Engineer: A methionine sits on a helix beside the exposed strands of our site, on a DUF4279 domain-containing protein from Stenotrophomonas.

The target sequence is MACIRTYVTLRIFSESVDVGMIGELFCLAPTSIRVRNALSSKRFEREGSLWKYSSKDQLESIDPQDHIDWLLSRLSGSEKKFDHLRDAGCVADVFCFLETGEQGGFTMTSLQMGTLCSLGLDLTWDIYRAEVQA

The starting minibinder is EHRPDQPGVRITADKAKKTAKIEQLPYDDPDDPMAAKVTIDKDGNAHIFFGPGKMKDYTVPLN

Modelled complex:
């Protein structure tokens, strides 16, 4: 695999739940937040406030397995917490970035997909091709 | 946010059915028709590769 850079991010979109309470619920400091305000542009309108927890700049591995496992280990046992947030109107997912050269690839294990399923989390890989240098 | 000029894969879990759906996100770069291709092995692991061609959607049972 020709992975150059990768990271994974838990995203929690909230229109009603205070983003500070999300960090307390999970006992995790967010890596970034955005609070909805009256001046938000159309691009933020459907998302409300956003709470992020990302392996970006937290883990130096170029192995996507390490980044997925990093996140899931920190979310272990949180199924009811995600259920509570969804009952309160939040939407949660995992957004994954992969920068790769030619003929890249990776594995999503049955255990990883099973854990995502138990947490109720969809996962997206967004894949960027490395620039060609002259 | 996924953009259609980049290849992408979405894994959608169905907790009630205990399944995962694996699908290619929209991709329409005519100068570089890259797709994700998926192989499901006997243990249920999804091996995802990137290269020319089209991907089929897959649904896998989860334990």
């Amino acid at each position: 695999m020709a992975c150059i850079r990768t990271y994974v991010t838990l995203r929690i979109f909230s229109e009603s739940v205070d983003v500070g309470m999300i960090g307390e619920l999970f006992c995790l400091a967010p890596t970034s937040i955005r609070v909805r305000n009256a001046l938000s542009s159309k691009r933020f309108e459907r998302e409300g406030s956003l709470w992020k927890y990302s392996s970006k700049d937290q883990l130096e591995s170029i192995d996507p397995q390490d980044h997925i496992d990093w996140l899931l280990s920190r979310l272990s046992g949180s199924e009811k917490k995600f259920d509570h947030l969804r009952d309160a109107g939040c939407v949660a997912d995992v957004f994954c970035f992969l920068e790769t050269g030619e003929q890249g690839g990776f594995t999503m294990t049955s255990l990883q997909m099973g854990t995502l399923c138990s947490l109720g989390l969809d996962l997206t890989w967004d894949i960027y091709r490395a620039e060609v240098q002259a | 946010e996924h953009r259609p000029d980049q290849p992408g894969v979405r894994i959608t879990a169905d907790k009630a059915k205990k399944t995962a759906k694996i699908e290619q996100l929209p991709y329409d770069d005519p100068d570089d028709p890259m797709a994700a291709k998926v192989t499901i092995d006997k243990d249920g692991n999804a091996h995802i590769f990137f290269g020319p061609g089209k991907m089929k959607d897959y649904t896998v049972p989860l334990n």

Analyst: That is the target's Met113. Nearby, binder strand 1 pairs with the target's Leu123 to Ile127, and strand 4 with its Gly104 to Met108. All structures and binding effects here are computed, not measured.

Engineer: Tell me whether N45L affects how the binder binds the target.

Analyst: It seems to: predicted binding weakens sharply. On binder strand 4, Asn45 rests against target Thr109 and hydrogen-bonds to the backbone of Ser110. Leucine touches the target's Thr107 and Thr109 but cannot make that bond, which probably explains much of the loss.

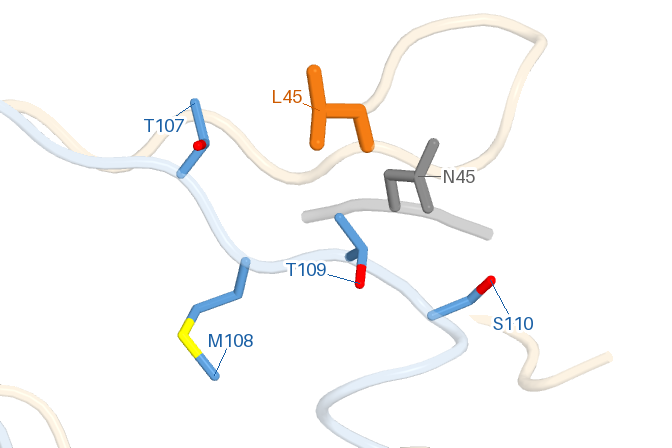
N45L beside target Thr107, Met108, Thr109 and Ser110, with the old side chain gray, the new one orange and target residues blue. Dashes in these pictures mark polar contacts in a single prediction; only those that persist from model to model count as bonds in the text.

Engineer: Would I22M tighten or loosen the grip?

Analyst: Loosen it considerably, the prediction says. Either side chain reaches target Met113 from strand 2, but the binder's Ile11 now loses its contact there. A longer, unbranched side chain may disturb their shared packing.

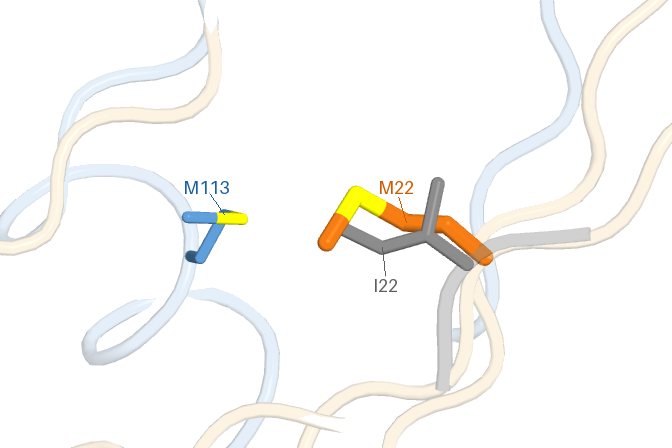
I22M beside target Met113.

Engineer: Do T19R, I48E and L62E together improve complementarity?

Analyst: No, predicted binding is far worse, and no reliable pose emerges. In the baseline, binder Ile48 lies against target Phe106, binder Leu62 covers target Met113, Gly114 and Cys117, and binder Thr19 only grazes the site. Putting carboxylates on nonpolar surfaces is plausibly costly, though no single mutation can be blamed.

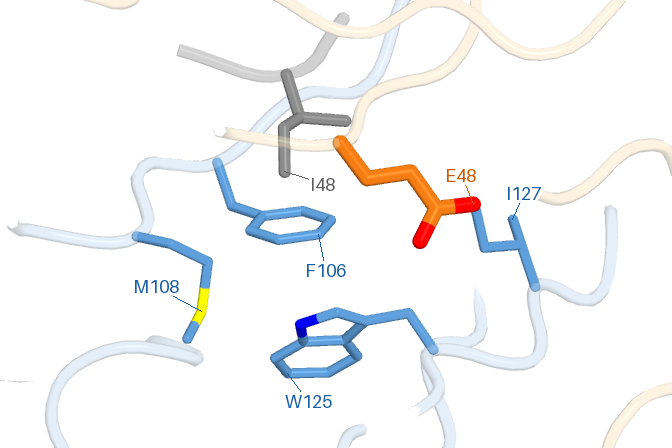
I48E overlaid on the baseline pose, near target Phe106, Met108, Trp125 and Ile127.

Engineer: Is the mutant with I11K, A13L and D32K likely to harm binding?

Analyst: Yes, it is predicted to be very harmful, and its placement is uncertain. Ile11 on binder strand 1 normally nestles among target Met108, Met113 and Leu123, while binder Asp32 forms a salt bridge with target Arg129. One lysine may bury a charge, and the other may repel the arginine.

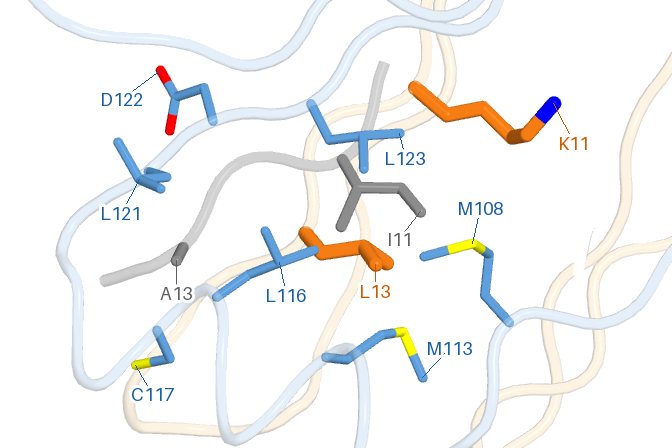
I11K and A13L overlaid on the baseline pose, near target Met108, Met113, Cys117 and Leu123.

Engineer: Tell me whether E1M makes a difference.

Analyst: It seems to: predicted binding improves, and this becomes the baseline. The binder's Glu1 only brushes target Arg11, Phe95 and Asp126. Methionine finds no lasting partner, and binder His2 loses its hydrogen bond to target Asp126, so the contacts don't explain the gain.

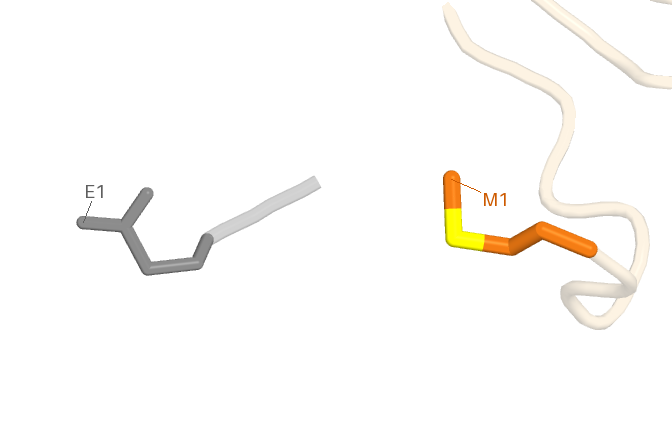
E1M with the old binder overlaid on the new pose and no target residue close enough to draw.

Engineer: Would P7W tighten or loosen the hold?

Analyst: Loosen it, by prediction. This loop position keeps its backbone bond to target Ile127, and the indole reaches target Arg129. However, binder Met34 loses that arginine, and binder Ala13 loses its bond to target Asp122. The bulky ring may displace more than it adds.

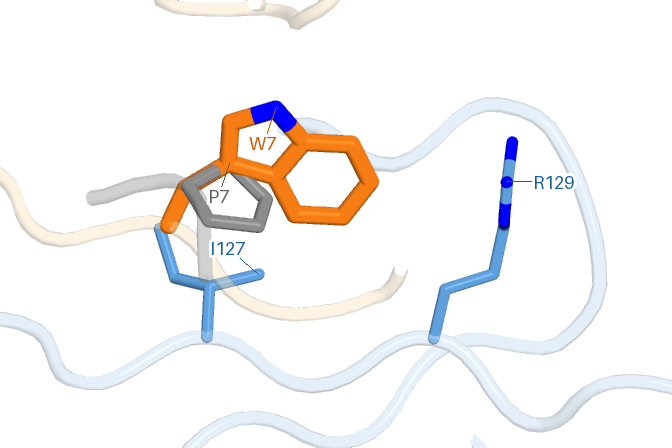
P7W beside target Ile127 and Arg129.

Engineer: Do K15F, G44L and A46Q improve the fit?

Analyst: No, computed binding falls steeply, with no dependable pose. The mutant gives up the salt bridge from binder Lys15 to target Asp83. It also enlarges two small strand 4 residues near target Met113, which could crowd the helix, but the causes can't be separated.

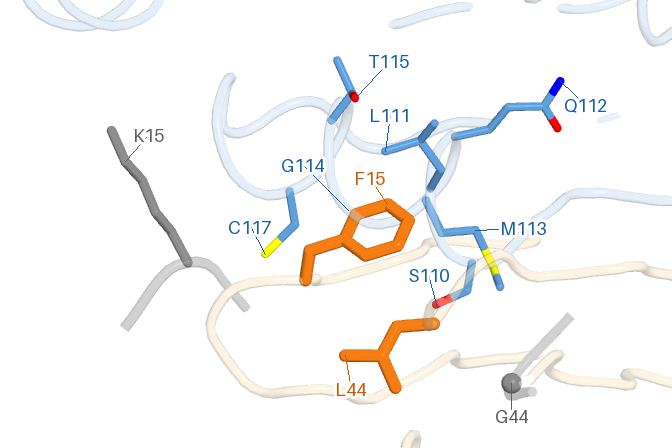
K15F and G44L overlaid on the baseline pose, near target Ser110, Met113 and Cys117.

Engineer: Are A20L, A36K and H47S likely to be harmful?

Analyst: Yes, the predicted loss is large. Leu20 on binder strand 2 meets target Met113 while binder Ile11 loses it, echoing I22M. Binder Ser47 keeps a hydrogen bond to target Thr107 without histidine's packing, and binder position 36 stays marginal. Either packing change could contribute.

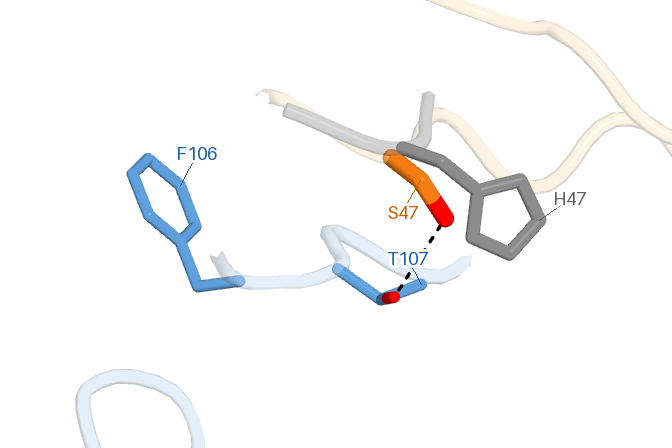
H47S beside target Phe106 and Thr107.

Engineer: Tell me whether A13F affects binding.

Analyst: It doesn't appear to: the prediction is about level, so the baseline stays. Alanine on strand 1 touches target Cys117, whereas phenylalanine also reaches the target's Met113, Leu116, Leu121, Asp122 and Leu123. The binder's Ile11, Phe50 and Leu62 lose some packing, perhaps cancelling the benefit.

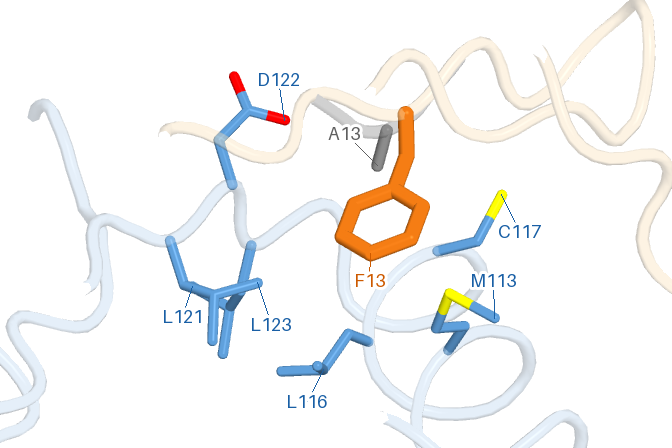
A13F among target Met113, Leu116, Cys117, Leu121, Asp122 and Leu123.

Engineer: Would G8N, R10K and A46L tighten or loosen the grip?

Analyst: Loosen it greatly, as modelled. Binder Asn8 adds hydrogen bonds to target Trp125 and Ile127, but binder Pro7 loses its backbone bond to the latter. Binder Lys10 meets target Thr124, and binder Leu46 keeps alanine's partners. Disturbed pairing along strand 1 is a possible cause, despite the added contacts.

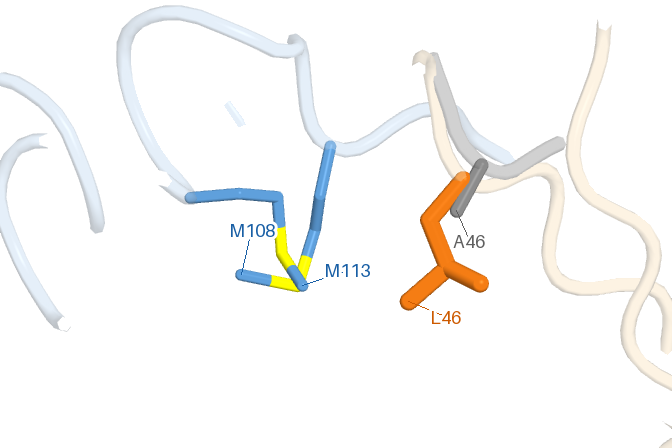
A46L beside target Met108 and Met113.

Engineer: Do R3Y, D14N and K15F improve complementarity?

Analyst: Yes, predicted binding improves, and all three join the baseline. Binder position 15 trades its salt bridge with target Asp83 for a ring among the target's Met113, Leu116, Cys117 and Leu123, plus a backbone bond to its Asp122. Binder Asn14 also leans on that aspartate, while binder Tyr3 makes only glancing contact.

The pose shifts too, with binder Val9 now pairing with target Ile127 instead of Trp125. Covering the hydrophobic patch may drive the gain, but K15F isn't isolated, and it also appears in an earlier mutant that fares badly.

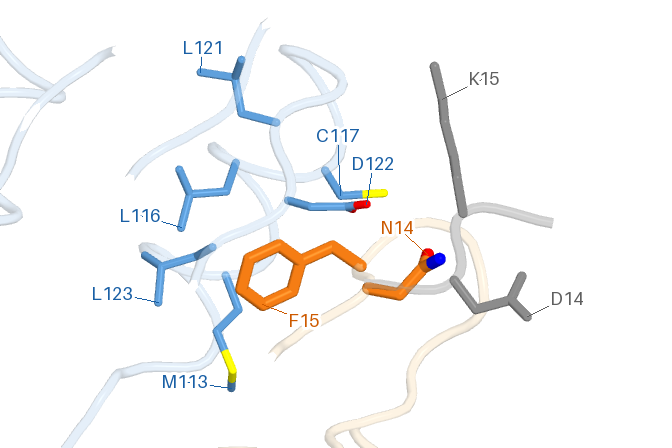
K15F and D14N near target Met113, Leu116, Cys117 and Asp122, with the old binder overlaid on the new pose.

Engineer: Are M1Q, F50V and G51D likely to hurt?

Analyst: No, they are predicted to be neutral and aren't kept. Phe50 on binder strand 4 spreads across target Leu98, Thr100, Gln103 to Phe106, and Ile127. Valine retains just the Ile127 contact and the backbone bond to target Gly104, and the other mutations hardly engage. Backbone pairing may matter more here than the ring.

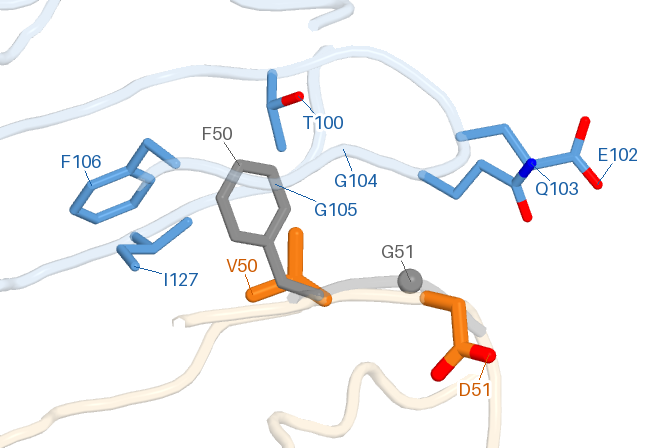
F50V and G51D near target Thr100, Glu102, Gln103, Gly104 and Ile127.

Engineer: Tell me whether V38L, A46V and H47K affect binding.

Analyst: They don't appear to in the prediction, so the baseline stands. Binder position 38 stays off the interface, and Val46 preserves alanine's backbone bond to target Met108 and contact with Met113. Binder Lys47 loses histidine's hydrogen bond to target Thr107, which seems dispensable in this combination.

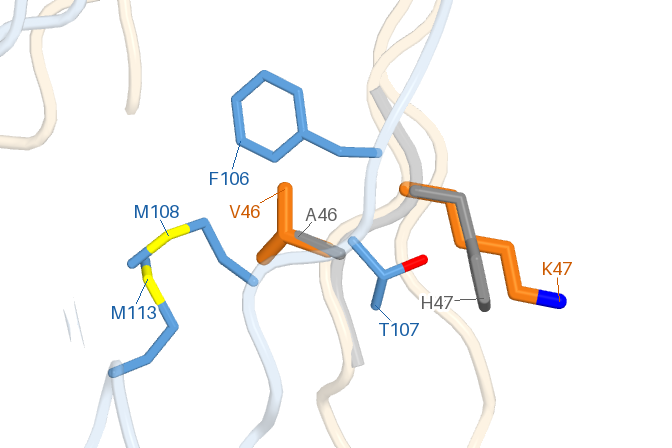
A46V and H47K beside target Phe106, Thr107, Met108 and Met113.

Engineer: Would M34Y, N45F and I48L tighten or loosen the hold?

Analyst: They are expected to loosen it severely, leaving no trustworthy pose. In the baseline, binder Met34 touches target Ile127 and Arg129, and binder Ile48 touches target Phe106. Both change shape, and N45F removes the amide that bonds to target Ser110. That recalls N45L, though any of the three could contribute.

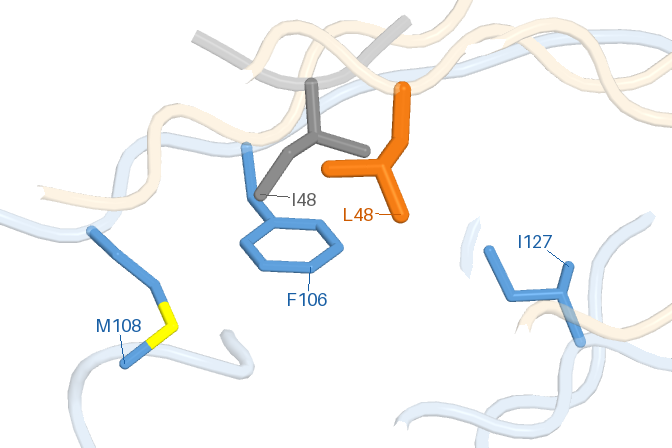
I48L overlaid on the baseline pose, near target Phe106, Met108 and Ile127.

Engineer: Does Y3E improve the fit at the interface?

Analyst: No, predicted binding is essentially unchanged, and tyrosine stays. It only skims target Arg5 and Glu99 from the binder's opening loop, and glutamate finds no stable contact, so there seems little to lose in this pose.

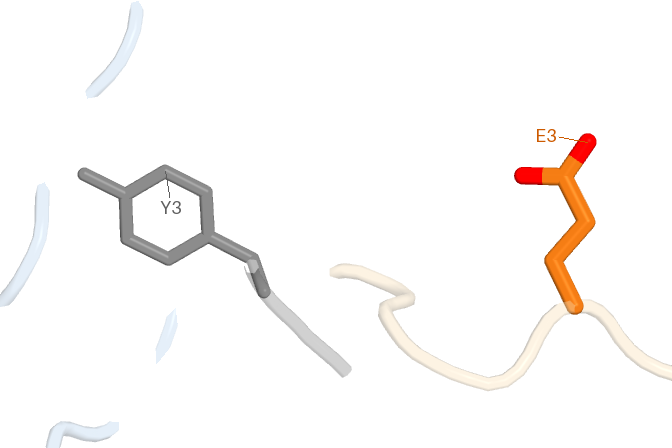
Y3E with the old binder overlaid on the new pose and no target residue near enough to show.

Engineer: Are D32W, A46L and P52R likely to be harmful?

Analyst: No, the prediction is neutral, and they aren't carried forward. At binder position 32, tryptophan replaces the salt bridge to target Arg129 with packing against that residue and target Glu102, perhaps an even trade. Binder Arg52 stays peripheral. Binder Leu46 again keeps alanine's partners, so leucine can be tolerated there, at least in this setting.

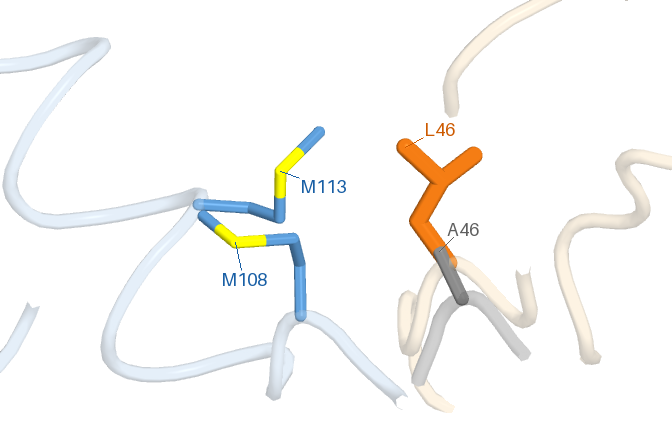
A46L next to target Met108 and Met113.

Engineer: Tell me whether V9G, A46R and F49V change anything.

Analyst: They seem to: predicted binding weakens drastically, and no clear pose forms. The binder's Val9 and Ala46 make backbone bonds to target Ile127 and Met108 respectively, while its Phe49 scarcely makes contact. Glycine may slacken strand 1, and arginine may bring bulk and charge against target Met113, unsettling both pairings.

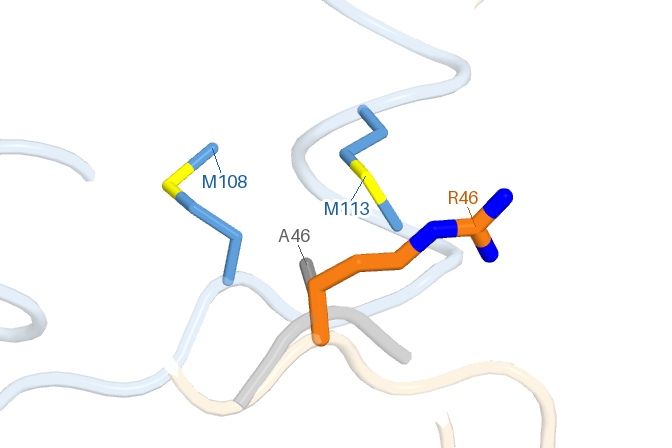
A46R overlaid on the baseline pose, near target Met108 and Met113.

Engineer: Would M1Q, Q6R and A13F tighten or loosen the grip?

Analyst: Tighten it, by prediction, and all three are kept. Binder Phe13 retains alanine's backbone bond to target Leu123 and adds packing against the target's Met108, Met113 and Leu123, the patch binder Ile11 covers in the starting design. Binder position 6 goes from grazing target Tyr128 to a salt bridge with target Glu99, while binder Gln1 barely engages.

A13F alone is neutral before the pose shifts, so its new surroundings may suit it better, but the arginine could equally supply the gain.

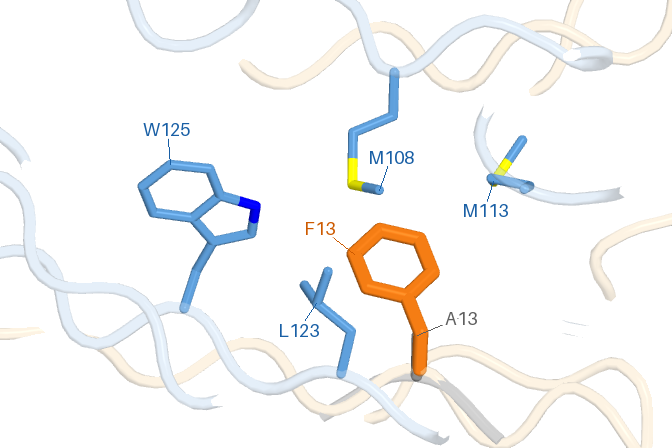
A13F among target Met108, Met113, Leu123 and Trp125.

Engineer: Which design comes out best overall?

Analyst: This last one, which is predicted to bind far better than the start. It carries E1Q, R3Y, Q6R, A13F, D14N and K15F.

Its sequence is QHYPDRPGVRITFNFAKKTAKIEQLPYDDPDDPMAAKVTIDKDGNAHIFFGPGKMKDYTVPLN

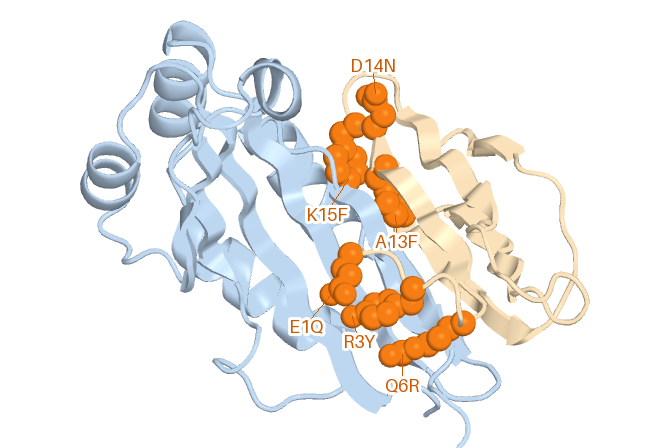
The whole final complex, with the target pale blue, the binder pale orange and side chains that differ from the start as orange spheres.

Engineer: So what does this target want from a binder?

Analyst: The predictions favor backbone pairing along both exposed strands. The binder's Pro7, Val9, Ile11 and Phe13 pair with target Arg129, Ile127, Trp125 and Leu123, while its Ala46, Ile48 and Phe50 pair with target Met108, Phe106 and Gly104.

They also favor large hydrophobic side chains around target Met113, supplied by binder Phe13 and Phe15, with polar partners at the rim. The best supported is binder Asn45, bonding to target Ser110. Binder Arg6 and Asp32 offer opposite charges to target Glu99 and Arg129, although the aspartate appears replaceable. Nonpolar residues of different sizes can serve at binder positions 46 and 50.

They disfavor a hydrophobic replacement for binder Asn45, longer side chains at binder positions 20 and 22, and tryptophan at 7. Charges at binder positions 11, 46, 48 and 62 and glycine at 9 also look risky, though that evidence comes only from combined mutations.